# Reshaping an antibody interface on ribosomal protein bL17

An aspartate, flanked by an alanine and a valine, sits near the start of a helix in bL17, a protein of the bacterial large ribosomal subunit. The mostly helical surface around it, a mixture of charged and nonpolar side chains, was the target of an antibody Fv. All structures and binding effects described here were computed, and none was measured.

Target sequence: MPRPKKGPRLGGSPSHQRKILANLAAQLIVHERITTTTAKAKLLRPYVEKIITKAKRGDLHARRLVLRKIPDADVVTKLFDEVGPRYAERPGGYTRITRVGPRRGDGAEQAIIELV

Starting Fv: VH: DVQLQESGPSLVKPSQTLSLTCSVTGDTKFFYLWSWIRKFPGNRLEYMGFVRDSGSAVYNPSLKSRISITRDTSKNQYYLDLNSVTTEDTATYYCANVTSGYWGQGTLVTVSA VL: DIVLTQSPATLSVTPGNSVSLSCRASQSVSYRLHWYQQKSHESPRLLIKYIDERMSGIPSRFSGSGSGTDFTLSINSVETEDFGMYFCQQFMNNRMTFGGGTKLEIK

Numbering runs sequentially along each chain. Antibody residues are labelled heavy-chain or light-chain, and all others belong to the target.

In the starting model, heavy-chain Phe30 lay against Val30, Asp74 and Val75, and heavy-chain Tyr32 against Lys78 and Glu82. Four salt bridges joined heavy-chain Arg52 to Glu82, and light-chain Arg32, Asp52 and Glu53 to Asp81, Arg64 and Arg63, respectively. Each mutant was built from the running best and compared with it.

## Heavy-chain Y32Q with light-chain Y50N and E53D

These three mutations were predicted to be damaging. Heavy-chain Tyr32, in CDR-H1, had covered Lys78 and Glu82. In CDR-L2, light-chain Tyr50 had leaned on Arg63 and hydrogen-bonded to Asp81, while light-chain Glu53 paired with Arg63. The mutant could not be placed reliably, so its contacts were unknown. Losing two rings and shortening an acid may have left too little to reach these long side chains.

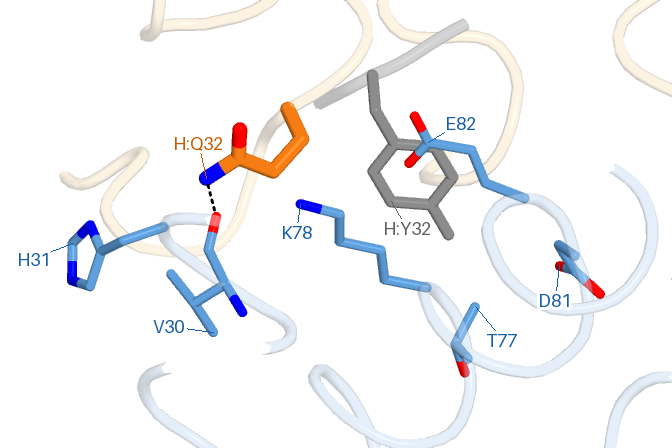
Heavy-chain Y32Q, with the old side chain in gray, the new one in orange, and target residues including Lys78 and Glu82 in blue. These views use one predicted model apiece and draw its polar contacts as dashes; the description keeps to bonds found in a majority of the models.

## Light-chain Y31K and R32F

This CDR-L1 pair was predicted to be deleterious. Light-chain Tyr31 had rested along Gly58, Asp59 and Leu60, hydrogen-bonding to the Gly58 backbone. Light-chain Arg32 had engaged Asp81 and the Phe80 backbone. No dependable pose emerged, but lysine lacks the ring's flat surface, and phenylalanine can form neither of the arginine's polar interactions.

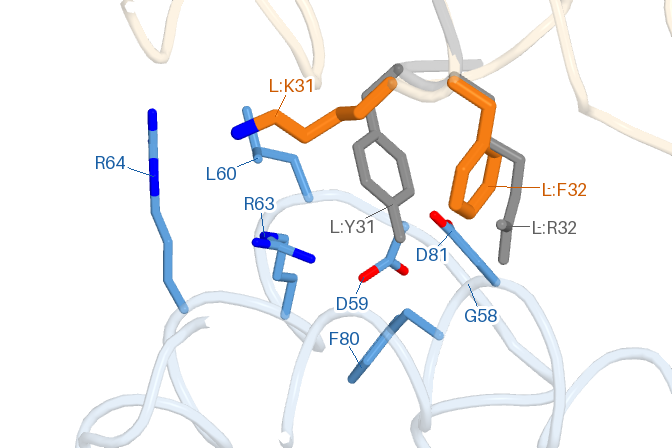
Light-chain Y31K and R32F laid onto the earlier pose, near Gly58, Leu60, Phe80 and Asp81.

## Heavy-chain Y32E with light-chain Y50H

The prediction for this pair was damaging, with the pose again uncertain. Glutamate at heavy-chain position 32 could attract Lys78, but might also be repelled by Glu82. Light-chain His50 may have been too short to reproduce the tyrosine's bond to Asp81.

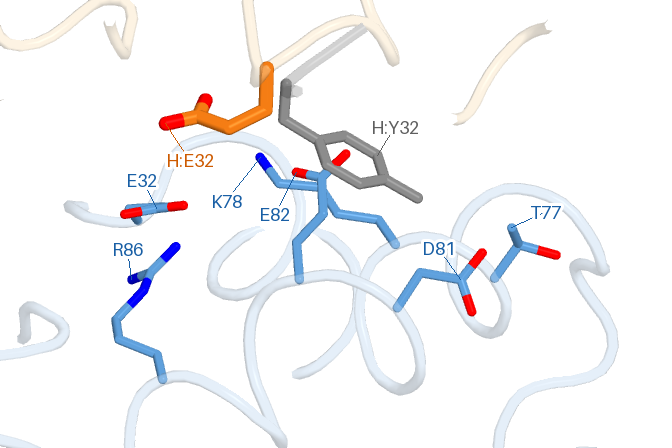
Heavy-chain Y32E beside Lys78, Asp81 and Glu82.

## Heavy-chain F30Y and R52S with light-chain S30G

Together these were predicted to be deleterious, and the starting design remained the running best. No trustworthy pose was found. Heavy-chain F30Y added a hydroxyl to a ring that had faced two valines, and heavy-chain R52S removed the CDR-H2 charge that had paired with Glu82. Either could have been costly. Light-chain Ser30 had only grazed Gly58.

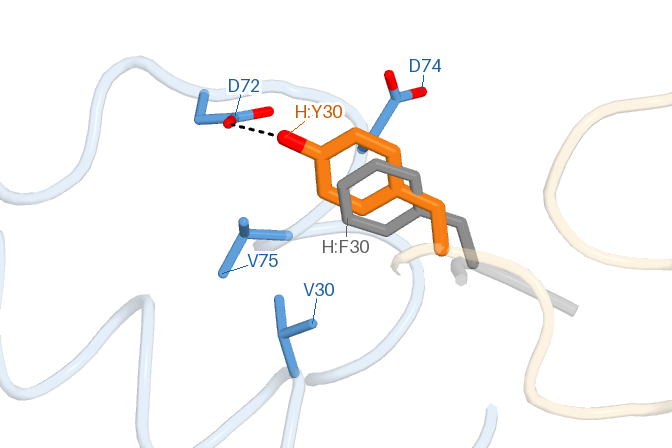
Heavy-chain F30Y near Val30, Asp74 and Val75.

## Heavy-chain F30L and Y32F

These CDR-H1 mutations were predicted to be beneficial, and the mutant became the running best. Heavy-chain Leu30 kept the contacts with Val30, Asp74 and Val75. Heavy-chain Phe32 retained Lys78 and Glu82 and also reached Thr77 and Asp81. The tyrosine hydroxyl had made no hydrogen bond to the target, so removing it perhaps let the ring settle more fully against the helix. Even charged residues offer carbon surfaces for such packing.

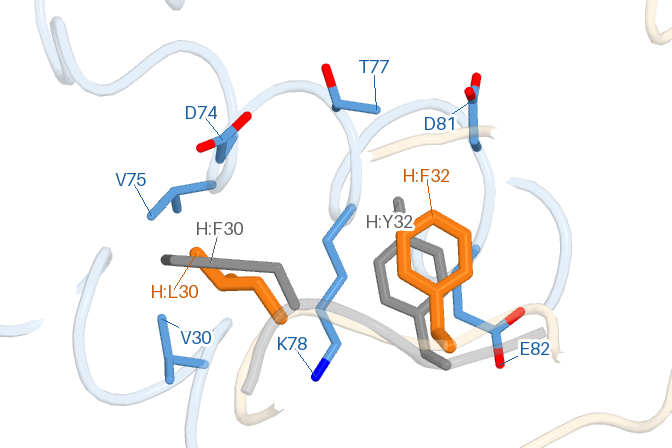
Heavy-chain F30L and Y32F with Val30, Val75, Thr77, Lys78, Asp81 and Glu82.

## Heavy-chain L33Y with light-chain N94L

This pair was predicted to be strongly advantageous and was carried forward. In CDR-H1, heavy-chain Leu33 had only brushed Glu82. The tyrosine stretched along Asp74, Thr77, Lys78 and Glu82, hydrogen-bonding to Glu82 and, through its own backbone, to Asp74. In CDR-L3, light-chain Leu94 met Glu82, whereas the asparagine had had no lasting partner.

The pose also shifted. Heavy-chain Leu30 left Val30 and Asp74 for Ala26 and Gln27, and heavy-chain Phe32 exchanged Glu82 for Asp74. A ring anchored at both ends is a plausible source of the gain, although the two mutations were not tested separately.

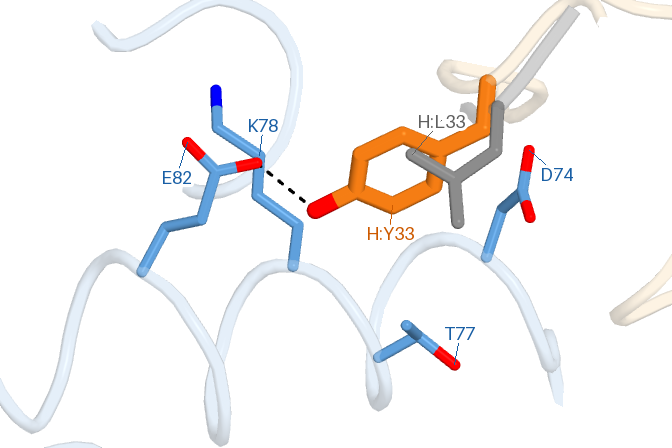
Heavy-chain L33Y with Asp74, Thr77, Lys78 and Glu82, the old binder laid onto the new pose.

## Heavy-chain L30F, F31L and F32I

The three CDR-H1 mutations were predicted to be beneficial, giving a new running best. Restored heavy-chain Phe30 touched the same residues as the leucine: Ala26, Gln27, Asp72 and Val75. Heavy-chain position 31 stayed peripheral. Heavy-chain Ile32 kept its contacts with Asp74 and Lys78, including a backbone hydrogen bond to Asp74, and added Val30. In CDR-H3, heavy-chain Ser100 gained a hydrogen bond to Asp74. The compact, branched isoleucine may have let both loops fit more closely around this aspartate.

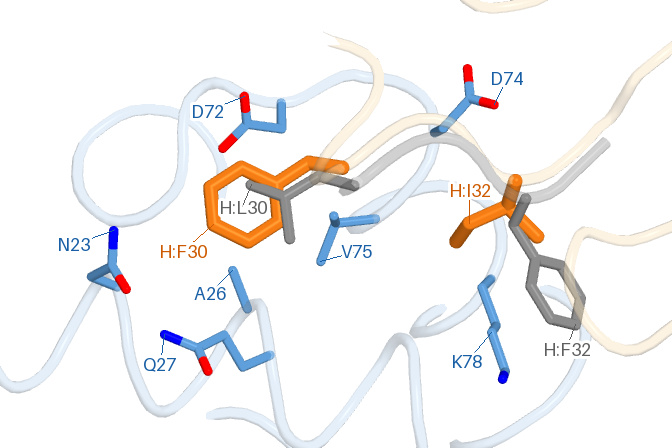
Heavy-chain L30F and F32I among Ala26, Gln27, Asp72, Asp74, Val75 and Lys78.

## Heavy-chain Y33T and T99S with light-chain Y31S

This combination was predicted to be severely damaging. Besides heavy-chain Tyr33, it removed light-chain Tyr31, which by then hydrogen-bonded to both Arg63 and the Gly58 backbone. Heavy-chain Thr99, in CDR-H3, had bonded to Asp74 and touched Thr77. The mutant's placement was unreliable, but small hydroxyl-bearing residues probably could not match the reach or surface of the two tyrosines.

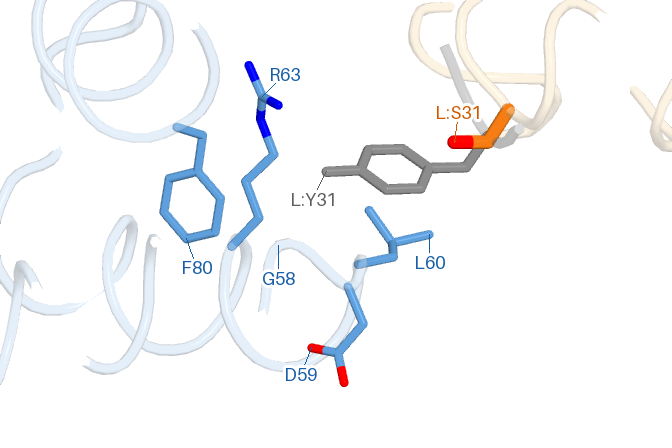
Light-chain Y31S laid onto the earlier pose, near Gly58, Asp59, Leu60 and Arg63.

## Heavy-chain K29H and Y33L with light-chain R95Q

A strongly deleterious effect was predicted. Heavy-chain Leu33 touched only Glu82, giving up both of the tyrosine's hydrogen bonds and its packing along the helix. Light-chain Tyr31 also lost its bond to Arg63. Heavy-chain position 29 was marginal before and after, and light-chain position 95 had no persistent contact, so the missing tyrosine was the likeliest cause.

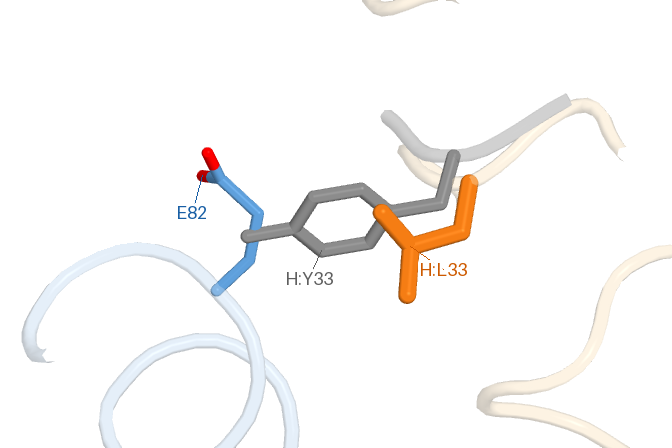
Heavy-chain Y33L beside Glu82, with the old binder laid onto the new pose.

## Heavy-chain I32W, Y33W and D53S

These mutations were predicted to be highly damaging. The pose moved, and both tryptophans lost Asp74: heavy-chain Trp32 lay against Thr77, Lys78 and Glu82, and heavy-chain Trp33 against Asp81 and Glu82. Heavy-chain Phe30 left Ala26, Gln27 and Asp72, while heavy-chain D53S removed only a faint contact with Val30. The adjacent indoles were perhaps too bulky for the earlier arrangement.

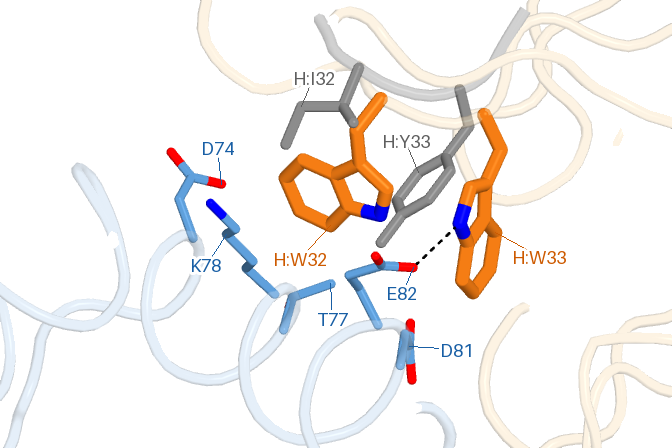
Heavy-chain I32W and Y33W with Asp74, Thr77, Lys78, Asp81 and Glu82, the old binder laid onto the new pose.

## Heavy-chain F30I with light-chain Y50F

This pair was predicted to be deleterious. Heavy-chain Ile30 gained Val30 but no longer reached Ala26 or Gln27. Light-chain Phe50 found Leu67, Ala73 and Val76, yet lacked the hydroxyl that had been bonding to Arg63. Light-chain Tyr31 lost its bonds to Gly58 and Arg63 as well. The new nonpolar contacts apparently did not repay these losses.

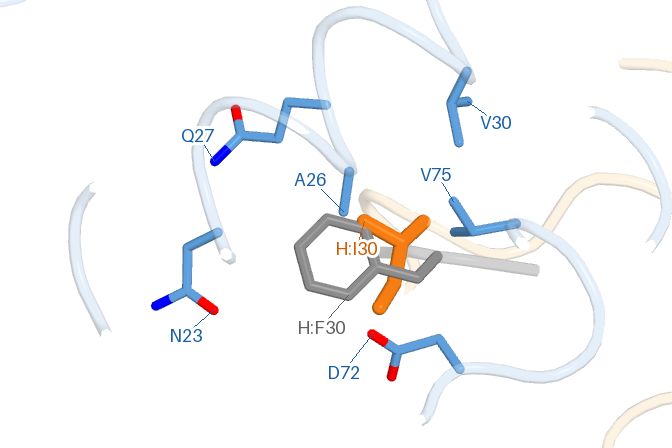
Heavy-chain F30I among Ala26, Gln27, Val30, Asp72 and Val75.

## Heavy-chain I32F with light-chain F91Y and R95Q

The predicted effect was damaging. Light-chain Tyr91, in CDR-L3, bonded to Arg63, whereas the phenylalanine had only skimmed Thr77 and Asp81. Light-chain Gln95 stayed out of contact. However, heavy-chain Phe32 lost Val30, and heavy-chain Ser100 lost a hydrogen bond to Asp74. Both contacts had arrived with the isoleucine, supporting the inference that it suited this pose better than a ring.

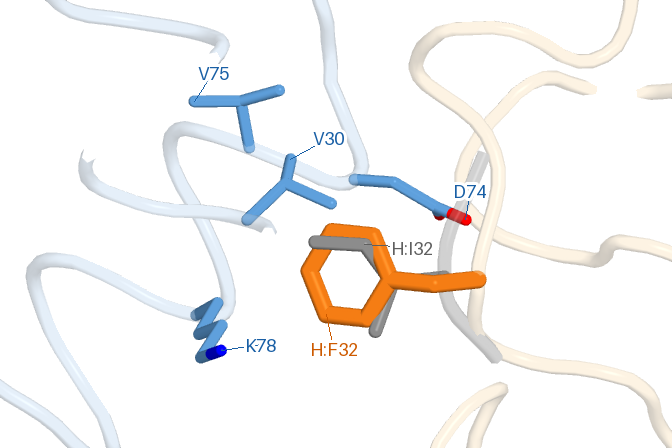
Heavy-chain I32F with Val30, Asp74, Val75 and Lys78.

## Heavy-chain K29H and S100Y

These two mutations were predicted to be deleterious. Heavy-chain Ser100 had bonded to Asp74 through both backbone and side chain. The tyrosine instead lay over Ala73 and Asp74 and bonded to their backbone. Heavy-chain His29 lost the lysine's light touches on Asn23, Gln27 and Val30. Direct bonding to the carboxylate may have mattered, but with packing gained elsewhere, the contacts did not clearly explain the result.

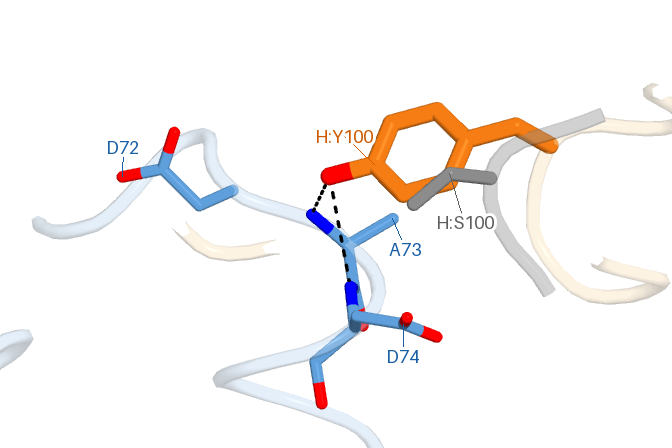
Heavy-chain S100Y beside Asp72, Ala73 and Asp74.

## Heavy-chain Y33R and R52K

This pair was predicted to be severely deleterious, despite new salt bridges. Heavy-chain Arg33 paired with Asp81 and Glu82 and kept the backbone bond to Asp74. Heavy-chain Lys52 still paired with Glu82, and heavy-chain Asp53 gained Lys78. But the tyrosine's packing disappeared, as did a bond from heavy-chain Ser100 to Asp74 and the contact between light-chain Leu94 and Glu82. Surface salt bridges compete with water and probably made poor substitutes for a fitted ring.

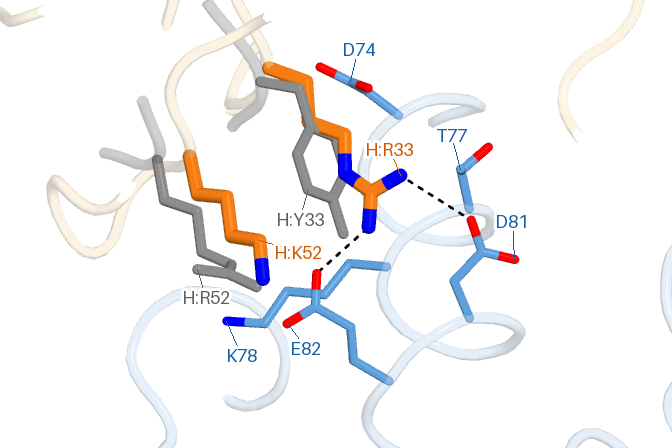
Heavy-chain Y33R and R52K with Asp74, Lys78, Asp81 and Glu82.

## Heavy-chain K29Y and F30Y with light-chain R32T

The prediction was strongly damaging, and no credible pose was obtained. Light-chain Thr32 removed a positive charge that had sat near Arg63, but also the means of forming a salt bridge with Asp81. The heavy-chain mutations added bulk at marginal position 29 and a hydroxyl at position 30, near Ala26 and Val75. Their individual effects could not be separated.

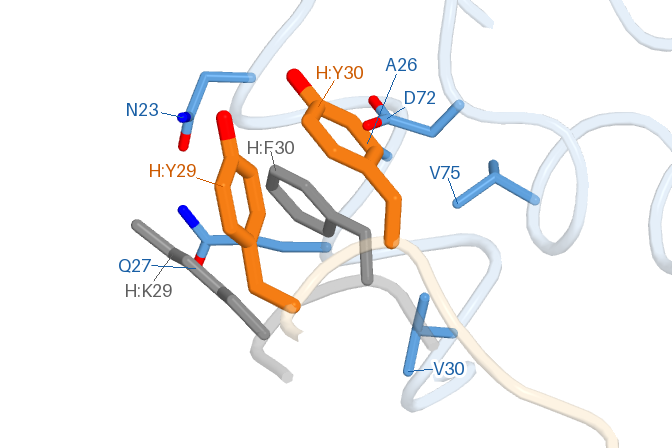
Heavy-chain K29Y and F30Y laid onto the earlier pose, near Asn23, Ala26, Gln27 and Val75.

## Heavy-chain F30I and Y33W

These mutations were predicted to be highly deleterious. In a shifted pose, heavy-chain Ile30 left Ala26, Gln27 and Asp72 for Val30, Asp74 and Lys78. Heavy-chain Trp33 bonded to Glu82 and touched Asp81, but both it and heavy-chain Ile32 lost Asp74. Light-chain Tyr50 and Glu53 regained their starting partners, Asp81 and Arg63. As in the earlier tryptophan mutant, the larger ring seemed to displace CDR-H1.

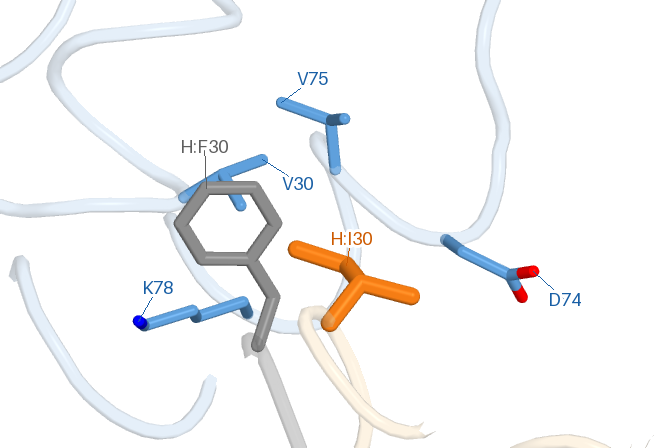
Heavy-chain F30I with Val30, Asp74, Val75 and Lys78, the old binder laid onto the new pose.

## What the predictions favor on bL17

The best design overall came from the heavy-chain L30F, F31L and F32I mutant. It differed from the start by heavy-chain F31L, Y32I and L33Y and light-chain N94L. Its interface was confidently modelled, and its predicted binding was far better than that of the starting Fv.

Final Fv: VH: DVQLQESGPSLVKPSQTLSLTCSVTGDTKFLIYWSWIRKFPGNRLEYMGFVRDSGSAVYNPSLKSRISITRDTSKNQYYLDLNSVTTEDTATYYCANVTSGYWGQGTLVTVSA VL: DIVLTQSPATLSVTPGNSVSLSCRASQSVSYRLHWYQQKSHESPRLLIKYIDERMSGIPSRFSGSGSGTDFTLSINSVETEDFGMYFCQQFMNLRMTFGGGTKLEIK

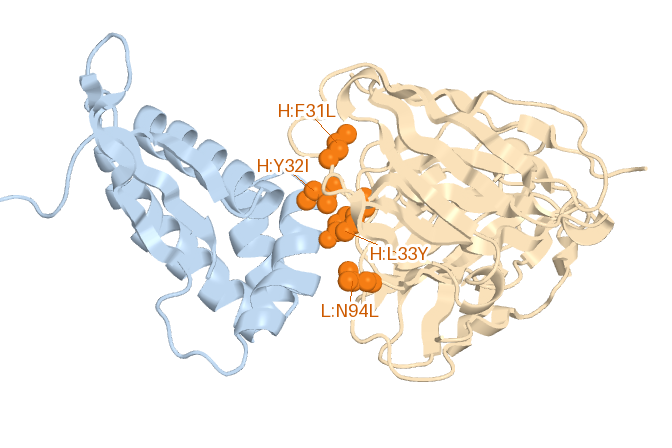
The final complex, with the target in pale blue, the binder in pale orange, and side chains that differ from the start as orange spheres.

The predictions favored surrounding Asp74 with hydrogen-bond donors: the backbone of heavy-chain Ile32 and Tyr33, together with the small polar heavy-chain residues Asn97, Thr99 and Ser100. They also favored tyrosine at heavy-chain position 33, spanning the helix from Asp74 to Glu82. Every mutant that replaced it fared far worse, although each carried other mutations. Nearby, the preferred side chains were nonpolar: heavy-chain Phe30 against Ala26 and Val75, compact heavy-chain Ile32 against Val30 and Lys78, and light-chain Leu94 against Glu82.

Around Gly58 and Arg63, the models favored light-chain Tyr31 and Tyr50, whose rings supplied packing and whose hydroxyls could supply hydrogen bonds. Complementary charges completed the interface, with heavy-chain Arg52 facing Glu82, light-chain Arg32 facing Asp81, and light-chain Asp52 and Glu53 facing Arg64.

The predictions argued against tryptophan at heavy-chain positions 32 and 33, against glutamine or glutamate at heavy-chain position 32, against tyrosine or isoleucine at heavy-chain position 30, and against trading a well-packed ring for extra salt bridges.